# Designing a minibinder against a Bacteroidota globin

The surface this binder covers is a stretch of helices and loops on a globin from Bacteroidota, where aromatic and aliphatic side chains lie among polar and charged ones. The binder is a helical protein of 65 residues. All structures and outcomes here are model predictions, and none comes from an experiment.

Target sequence: MSETSFYEILGEERLTLLLDKFYDKVFASSIIGPLFSRAPKEEIKHKQHLFLTQFLGGPALYTQTIGNPKMKQRHFPHKITNEAKDEWLRCMKEAIQELDWDDRNKFNLYSCFPKLAQHMVNS

Starting binder: QEFSEEEIARLEREGARNPRVRRAQRNMDDIFRQLFGEDARRARRSRRSRRRLLRWLLRFLILLL

Predicted complex (target, then binder):
Amino acid sequence: MSETSFYEILGEERLTLLLDKFYDKVFASSIIGPLFSRAPKEEIKHKQHLFLTQFLGGPALYTQTIGNPKMKQRHFPHKITNEAKDEWLRCMKEAIQELDWDDRNKFNLYSCFPKLAQHMVNS
Amino acid sequence: QEFSEEEIARLEREGARNPRVRRAQRNMDDIFRQLFGEDARRARRSRRSRRRLLRWLLRFLILLL
């Protein structure tokens, strides 16, 4: 039996609000804000919206739309540290906490991200 | 305010039990295979290719390039 996806539970409107809150915190952070240099804020939010939609079980629009090889060639000058990972997780945790959503759903959404962020750390 | 070792461990245990979290992890793996599968094959051939793949994965994860 197929389960209702996290994307369906979260909803498009709440995902948009989450990302607004999240990127407000990211761009204000001296630790990770500089990693997003020179890309337009709305382009970054749009790409993340497509990624999280697909990641959470919605339509596979990210790989259908953004799987352009040109995106792989963008300059990325810097290492991703444990400090950056922790800051990314803090921004996401705070953005989730600020949603008008029940605490069980907030907790369950959180739990998707620690493993994702561990892939961000250079080993 | 910050993730403690206990909070991280709890999140990992509860994530392992939650079918929706497991599905999200599978979806991430599928996305990575679609975007980086050919680079992964190249990475098996040389250390330089592995370093390049790792840099792109890290850029992807934090910037979603």
């Amino acid at each position: 039996m197929s389960e209702t996806s996290f994307y369906e539970i979260l909803g498009e409107e709440r995902l948009t609000l989450l990302l607004d809150k999240f990127y407000d915190k990211v761009f204000a952070s001296s630790i990770i804000g500089p990693l997003f240099s020179r890309a337009p804020k709305e382009e970054i939010k749009h790409k993340q919206h497509l990624f999280l939609t697909q990641f959470l079980g919605g339509p596979a629009l990210y790989t259908q739309t953004i799987g352009n090889p040109k995106m792989k060639q963008r300059h990325f000058p810097h290492k991703i540290t444990n400090e950056a990972k922790d800051e990314w997780l803090r921004c996401m945790k705070e953005a989730i906490q600020e949603l008008d959503w029940d605490d069980r759903n907030k907790f369950n959404l959180y739990s998707c991200f620690p493993k994702l962020a561990q892939h961000m750390v250079n080993s | 305010q910050e993730f403690s070792e206990e909070e991280i461990a709890r999140l990992e245990r509860e994530g392992a039990r939650n079918p929706r979290v497991r599905r999200a992890q599978r979806n991430m793996d599928d996305i990575f295979r679609q975007l980086f599968g050919e680079d992964a094959r190249r990475a098996r051939r040389s250390r330089r290719s592995r370093r390049r793949l790792l840099r792109w994965l890290l850029r992807f994860l934090i910037l979603l390039l």

Each variant is made from the best design so far and compared with it. Mutations are always in the binder, and the residues it contacts are the target's.

## 1. Positions 14 and 64

Q: How does predicted affinity change with p.Glu14Arg and p.Leu64Lys?

A: It holds steady, so neither mutation is kept. In the binder's first helix, Glu14 only grazes target Phe107, and arginine finds no lasting partner. In the tail, Leu64 rests against target Gln48 and Phe51, whereas lysine lies along Lys47. Neither new positive charge makes a salt bridge.

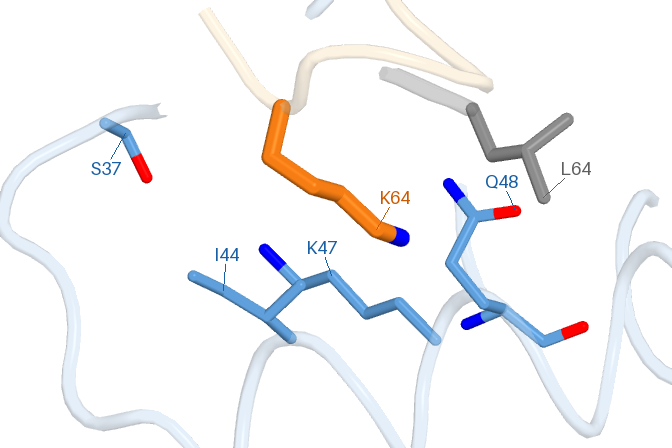
The site of p.Leu64Lys near target Ile44, Lys47 and Gln48, with the old binder overlaid on the new pose; in close-ups the old side chain is gray, the new one orange and the target's residues blue. Dashes in these pictures mark polar contacts in a single prediction; the discussion ignores those that don't recur across predictions.

## 2. Positions 35 and 65

Q: Are p.Leu35Ile and p.Leu65Phe bad news for binding?

A: No, the prediction is neutral, and the starting design stays. Isoleucine in the second helix loosens the contact with target Tyr62. The terminal phenylalanine reaches target Tyr23, Phe36, Ile44, Gln48 and Trp88, where leucine only brushes Tyr62. A gain and a loss may cancel here.

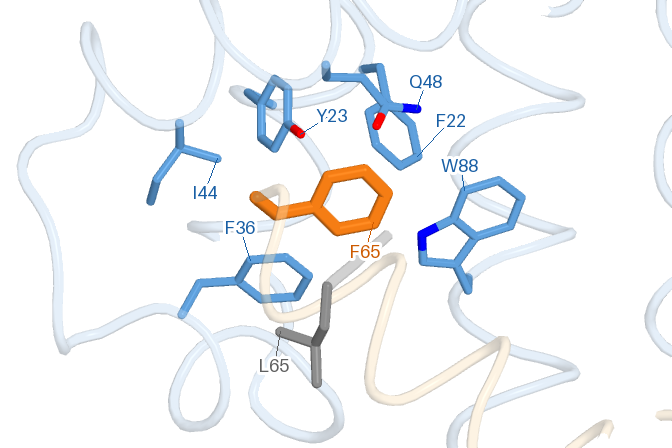
The site of p.Leu65Phe among target Tyr23, Phe36, Ile44, Gln48 and Trp88, with the old binder overlaid.

## 3. Positions 3 and 20

Q: Should I expect p.Phe3Tyr and p.Arg20Lys to boost binding?

A: No, expect no real change; both are left behind. Near the binder's N-terminus, tyrosine trades phenylalanine's packing on target Leu89 and Lys93 for packing and a hydrogen bond with Tyr110. Lys20, in the second helix, does what arginine does, bonding to the target's Thr4 backbone and lying against Phe6 and Ile9.

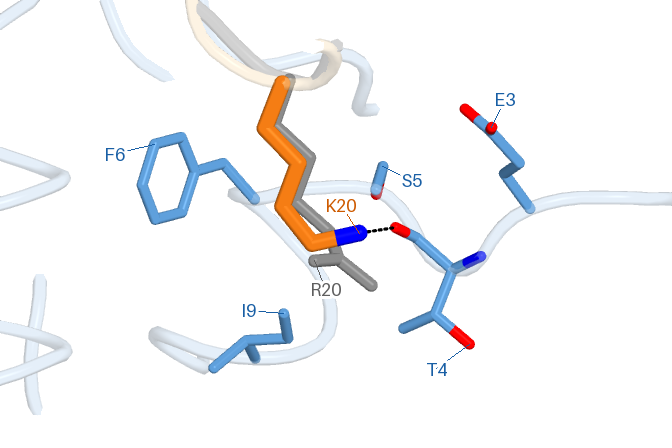
The site of p.Arg20Lys beside target Thr4, Phe6 and Ile9.

## 4. Positions 60, 62 and 65

Q: Do p.Phe60His, p.Ile62Leu and p.Leu65Gln make this a weaker binder?

A: Not weaker; it is predicted to be stronger, and all three are carried forward. In the fourth helix, His60 gives up phenylalanine's contact with target Tyr62. Ile62 sits against target Ile80, Trp88 and Met120; leucine keeps the last two, adds Leu116 and makes a backbone hydrogen bond to Trp88. The terminal Gln65 meets target Ser37. Leucine may fit this hydrophobic pocket better, but the credit cannot be divided among the three.

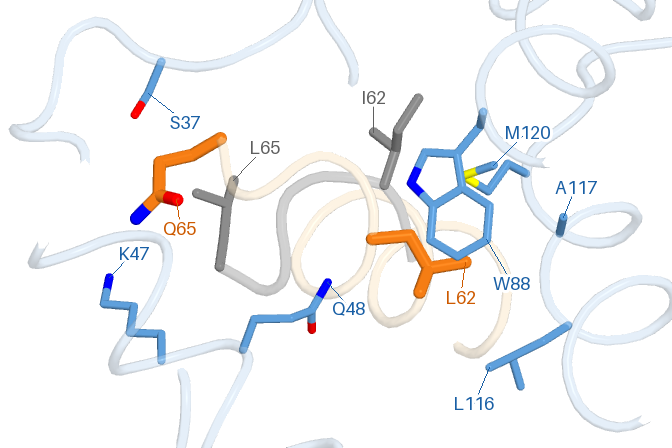
The sites of p.Ile62Leu and p.Leu65Gln, with target Ser37, Trp88, Leu116 and Met120.

## 5. Positions 3 and 35

Q: What happens to predicted affinity with p.Phe3Val and p.Leu35Val?

A: It stays about level, and neither is adopted. Phe3 now spans target Lys93, Gln97, Phe107 and Tyr110, while valine reaches only Leu89. Binder Leu35 rests on target Thr63 and Pro69, and valine makes only glancing contacts nearby. The contacts do not explain why these losses cost so little.

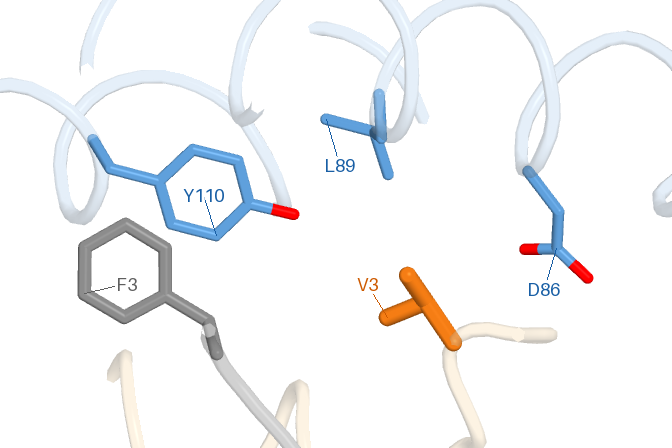
The site of p.Phe3Val near target Asp86, Leu89 and Tyr110, with the old binder overlaid.

## 6. Positions 58 and 64

Q: Is the pairing of p.Leu58Ala and p.Leu64Pro bad news?

A: No, good news: predicted binding rises, and this becomes the best design so far. Alanine in the fourth helix keeps leucine's contact with target His119 but loses Leu116. Leu64 here touches only target Ile44, whereas proline also meets Phe36, Lys47 and Gln48, and its backbone bonds to that of Ser37. Proline's rigid ring may settle the tail, though the alanine could also contribute.

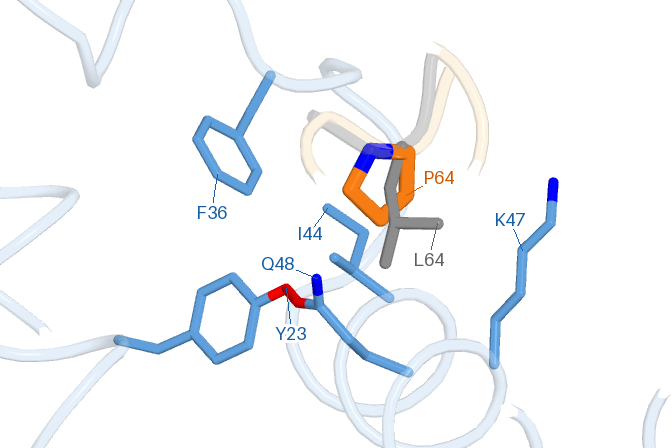
The site of p.Leu64Pro among target Phe36, Ile44, Lys47 and Gln48.

## 7. Position 61

Q: Should I expect a boost from p.Leu61Ala?

A: Yes, a boost is predicted, and the alanine is kept. Leu61, in the fourth helix, lies against target Phe51 and Tyr62 with a backbone hydrogen bond to Gln48. Alanine retains only Phe51, and the tail loses some contacts. However, binder Met28 now reaches target Phe51, binder Leu57 reaches Tyr62, and the backbone of binder His60 bonds to Lys47. As the only mutation, alanine earns the credit, perhaps by making room for its neighbours.

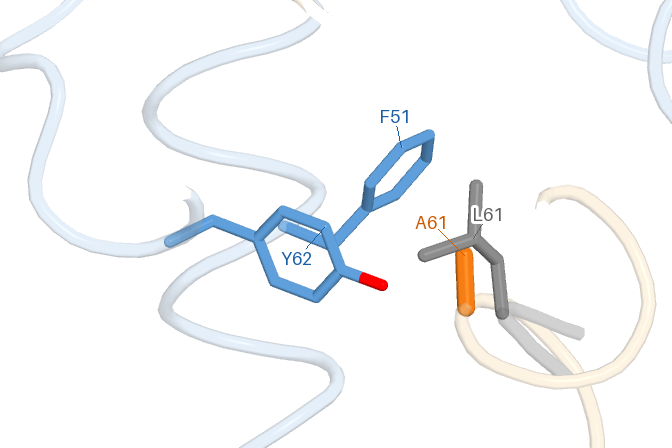
The site of p.Leu61Ala beside target Phe51 and Tyr62.

## 8. Positions 21 and 59

Q: Might p.Val21Ala and p.Arg59Lys weaken the binder?

A: It is not weaker in the model, just equivalent, and neither is retained. Ala21 in the second helix keeps target Ser111 but loses Cys112. Like arginine, Lys59 in the fourth helix lies across target Phe76, Ile80 and Met120 and bonds to Asn122; its other hydrogen bond moves from the Met120 backbone to that of His78. A long chain with a positive tip seems to serve either way.

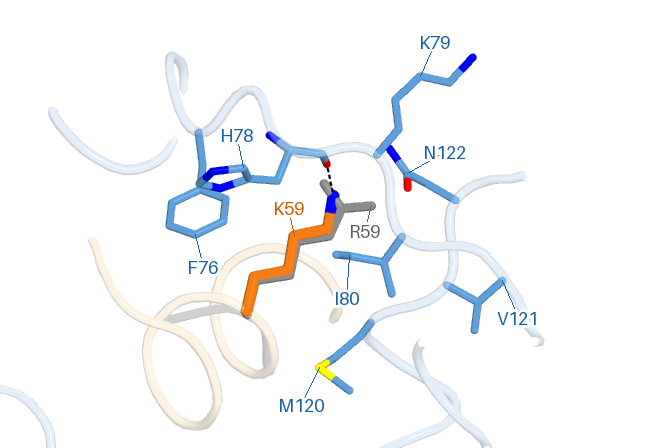
The site of p.Arg59Lys with target Phe76, His78, Ile80, Met120 and Asn122.

## 9. Positions 11 and 62

Q: How does predicted affinity respond to p.Leu11Ala and p.Leu62Thr?

A: It falls sharply, and both are discarded. Ala11 in the first helix still touches target Phe107 but exchanges Tyr110 for Ser111. Thr62 has no stable contact, losing leucine's packing on target Trp88, Leu116, Ala117 and Met120 and its backbone bonds to Gln48 and Trp88. A short, polar, beta-branched side chain probably cannot fill this pocket, although Ala11 may share the blame.

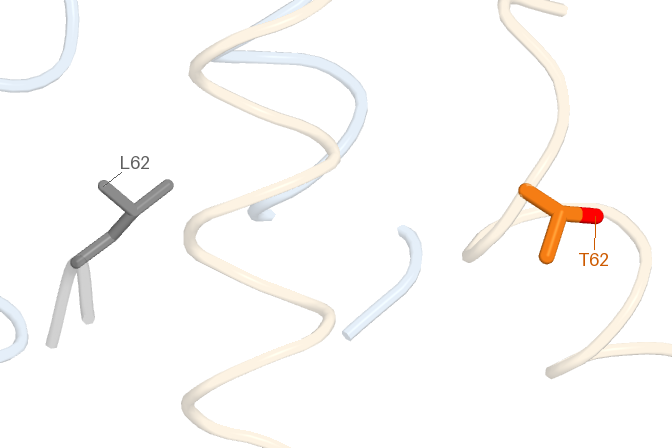
The site of p.Leu62Thr, with the old binder overlaid and no target residue close enough to draw.

## 10. Position 34

Q: Is p.Gln34Glu bad news for binding?

A: No, the modelled effect is neutral, so glutamine stays. In the second helix, glutamate still leans on target Thr63 but lacks glutamine's hydrogen bond to it. That bond appears to be worth little.

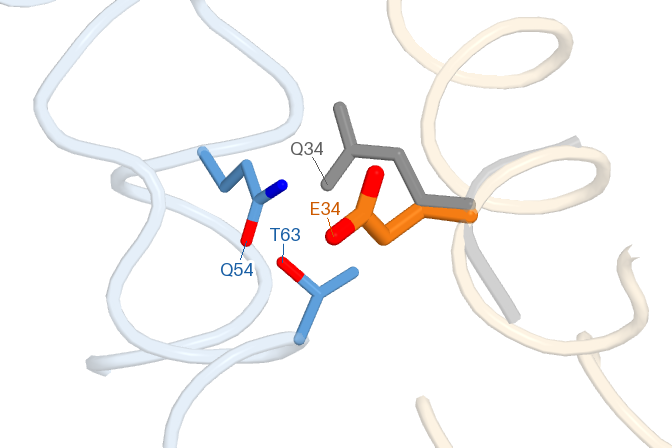
The site of p.Gln34Glu near target Gln54 and Thr63.

## 11. Position 39

Q: Should I expect p.Asp39Tyr to strengthen binding?

A: No, expect about the same, and the tyrosine is not kept. Asp39, in the third helix, only skims target Met71, and tyrosine forms no persistent contact. Added bulk seems to offer nothing when it finds no surface to cover.

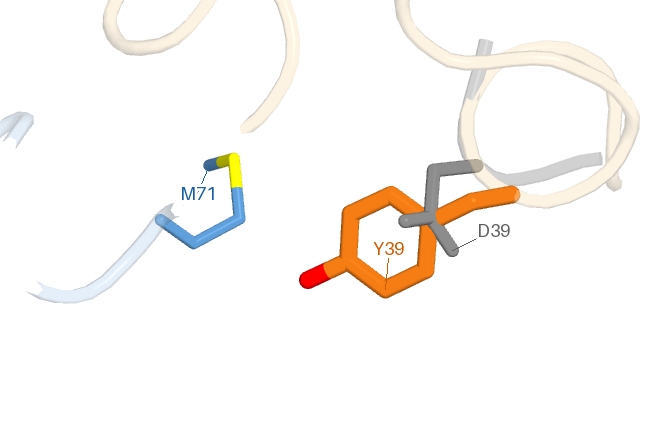
The site of p.Asp39Tyr near target Met71.

## 12. Positions 12 and 62

Q: Do p.Glu12Phe and p.Leu62Ile make for a weaker binder?

A: Yes, a weaker one is predicted, and both are dropped. Phe12 in the first helix settles on target Pro114, which glutamate hardly reaches. Ile62 keeps target Trp88, Leu116 and Met120 but loses Ala117 and both backbone hydrogen bonds. Together with variants 4 and 9, this suggests that the pocket prefers leucine to side chains that branch near the backbone, though position 62 never changes alone.

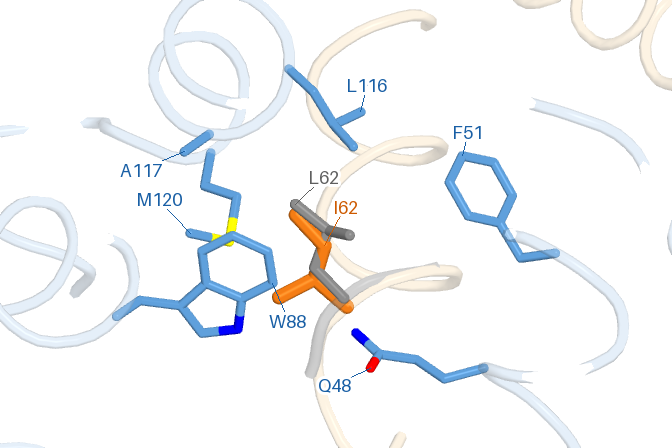
The site of p.Leu62Ile with target Gln48, Trp88, Leu116, Ala117 and Met120.

## 13. Positions 14 and 63

Q: What do p.Glu14Gln and p.Leu63Gln do to predicted affinity?

A: It drops steeply, so the best design so far stands. Neither residue at position 14 has a steady partner. In the tail, Gln63 keeps leucine's contacts with target Phe36, Ile80 and Met120 and its backbone bond to Lys47. Elsewhere, binder Arg59 loses its bond to target Asn122, and binder Glu2 nears the like-charged target Asp103. The contacts hardly account for so large a fall; burying a polar amide among hydrophobic side chains is a plausible cause.

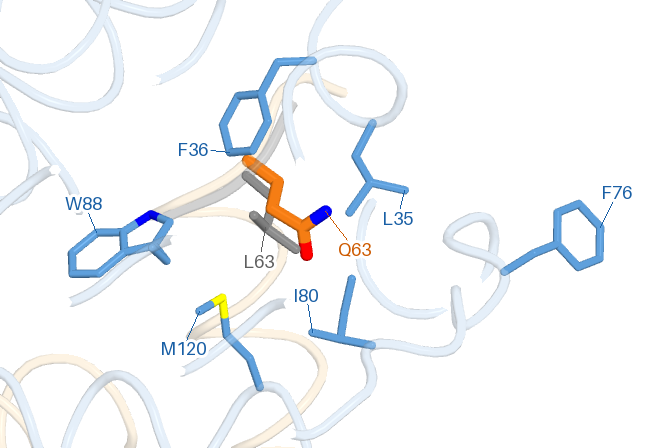
The site of p.Leu63Gln among target Phe36, Phe76, Ile80 and Met120.

## 14. Positions 35 and 39

Q: Do p.Leu35Val and p.Asp39Glu spell bad news for binding?

A: No, good news: computed binding improves, and both are carried forward. Val35 rests on target Ile66 and Pro69, where leucine meets Thr63 and Ile66. Glutamate, one carbon longer than aspartate, forms a salt bridge with target Arg74, and binder Phe36 comes to lie against that arginine too. Since Val35 brings no gain in variant 5, the salt bridge is the likelier source, though that variant has a different background and partner mutation.

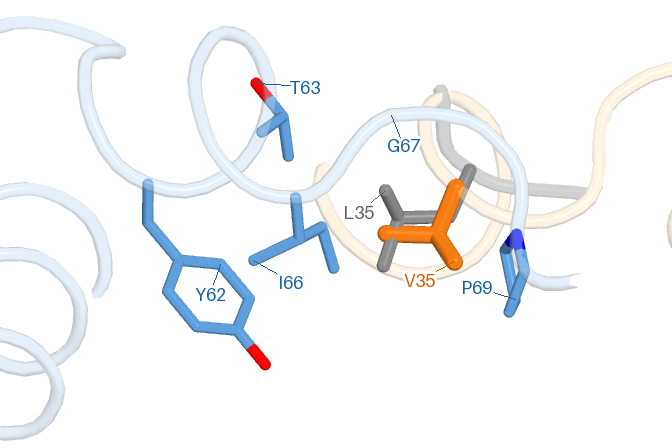
The site of p.Leu35Val near target Thr63, Ile66 and Pro69.

## 15. Position 54

Q: Should I expect p.Leu54Met to improve binding?

A: No, the prediction hardly moves, and leucine remains. Both side chains lie against target His119 from the fourth helix, so either hydrophobic residue seems adequate. Binder Arg20 loses its bond to target Thr4, and binder Leu57 its contact with Tyr62, with little apparent cost.

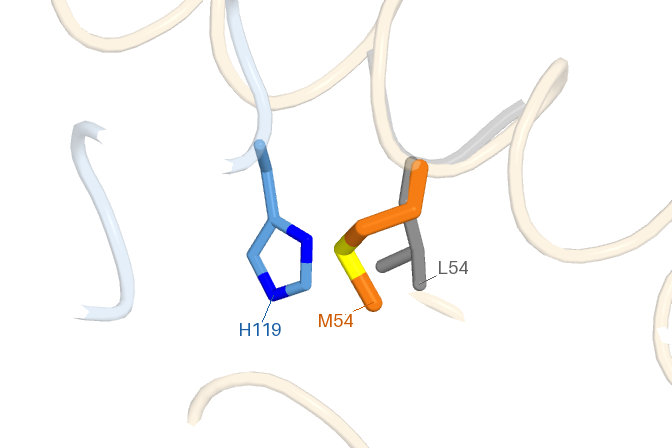
The site of p.Leu54Met beside target His119.

## 16. Positions 24, 35 and 36

Q: Is the binder weaker with p.Ala24Val, p.Val35Ile and p.Phe36Tyr?

A: Yes, it is weaker in the model, and none of these second-helix mutations is kept. Val24 adds target Phe6 and Leu56 to alanine's Phe55 and Cys112. Ile35 leaves target Ile66 and Pro69 for Thr63, and Tyr36 loses phenylalanine's contact with Arg74. Binder Asn18 also loses its bond to target Asn108. Three larger side chains may unseat the helix, but no single one can be blamed.

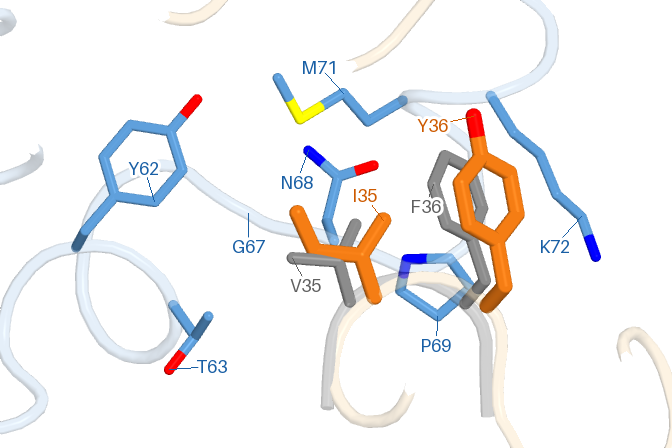
The sites of p.Val35Ile and p.Phe36Tyr near target Tyr62, Thr63, Pro69 and Met71.

## 17. Positions 35 and 57

Q: How does predicted affinity change with p.Val35Ser and p.Leu57Val?

A: It falls a long way, and both are set aside. Ser35 replaces packing on target Ile66 and Pro69 with a hydrogen bond to the Gly67 backbone. In the fourth helix, Val57 scarcely reaches target Tyr62, on which leucine rests. Binder Ala61 picks up that tyrosine, but binder Leu62 loses its backbone bond to Trp88. Reduced hydrophobic cover at either site may be responsible.

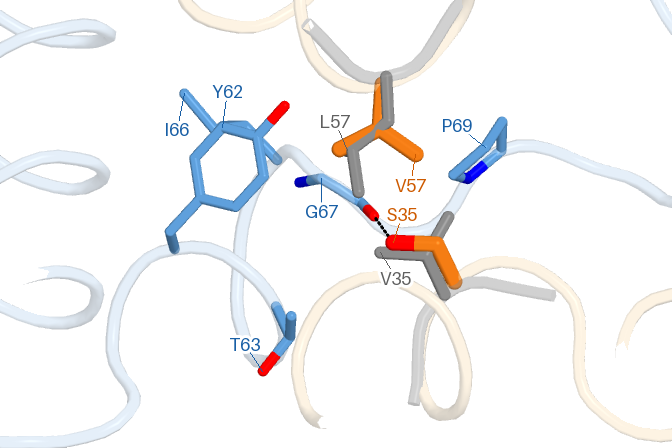
The sites of p.Val35Ser and p.Leu57Val with target Tyr62, Ile66, Gly67 and Pro69.

## The best design overall

Variant 14 is the best design, with far stronger predicted binding than the start and a confidently modelled interface. It carries p.Leu35Val, p.Asp39Glu, p.Leu58Ala, p.Phe60His, p.Leu61Ala, p.Ile62Leu, p.Leu64Pro and p.Leu65Gln.

Final binder: QEFSEEEIARLEREGARNPRVRRAQRNMDDIFRQVFGEEARRARRSRRSRRRLLRWLARHALLPQ

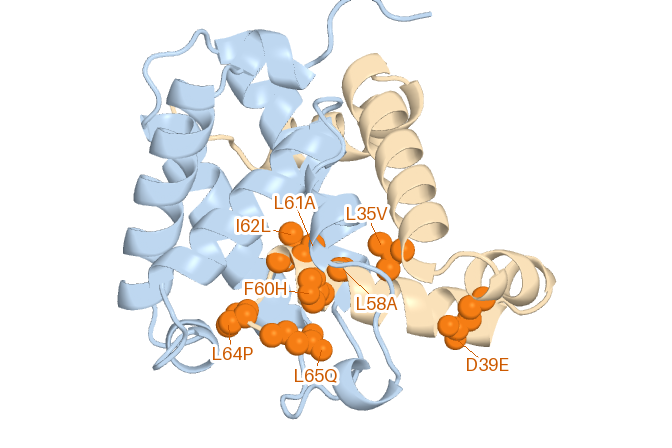
The whole final complex, with the target pale blue, the binder pale orange and the side chains that differ from the start as orange spheres.

## What this target wants

The predictions favor an interface anchored by the binder's fourth helix and tail. They favor leucine at 62, against target Trp88, Leu116, Ala117 and Met120, and leucine at 63, against target Phe36, Phe76, Ile80 and Met120. Around these they favor a small alanine at 61, leucine at 57 on target Tyr62, and arginine or lysine at 59. Ala58 and Pro64 help as a pair.

Along the second helix, the modelled designs cover target Phe51 and Phe55 with the hydrophobic Met28 and Ile31, which no variant tests. Further on, the predictions favor a nonpolar residue such as valine at 35, with Phe36 and Glu39 meeting target Arg74. Positions 3, 20, 34 and 54 appear to tolerate the substitutions tried.

The predictions disfavor variants with polar residues at 35, 62 or 63, beta-branched residues at 57 or 62, or added bulk at 24, 35 and 36 together. These warnings rest on combined mutations, so they are firmer for each combination than for any one position.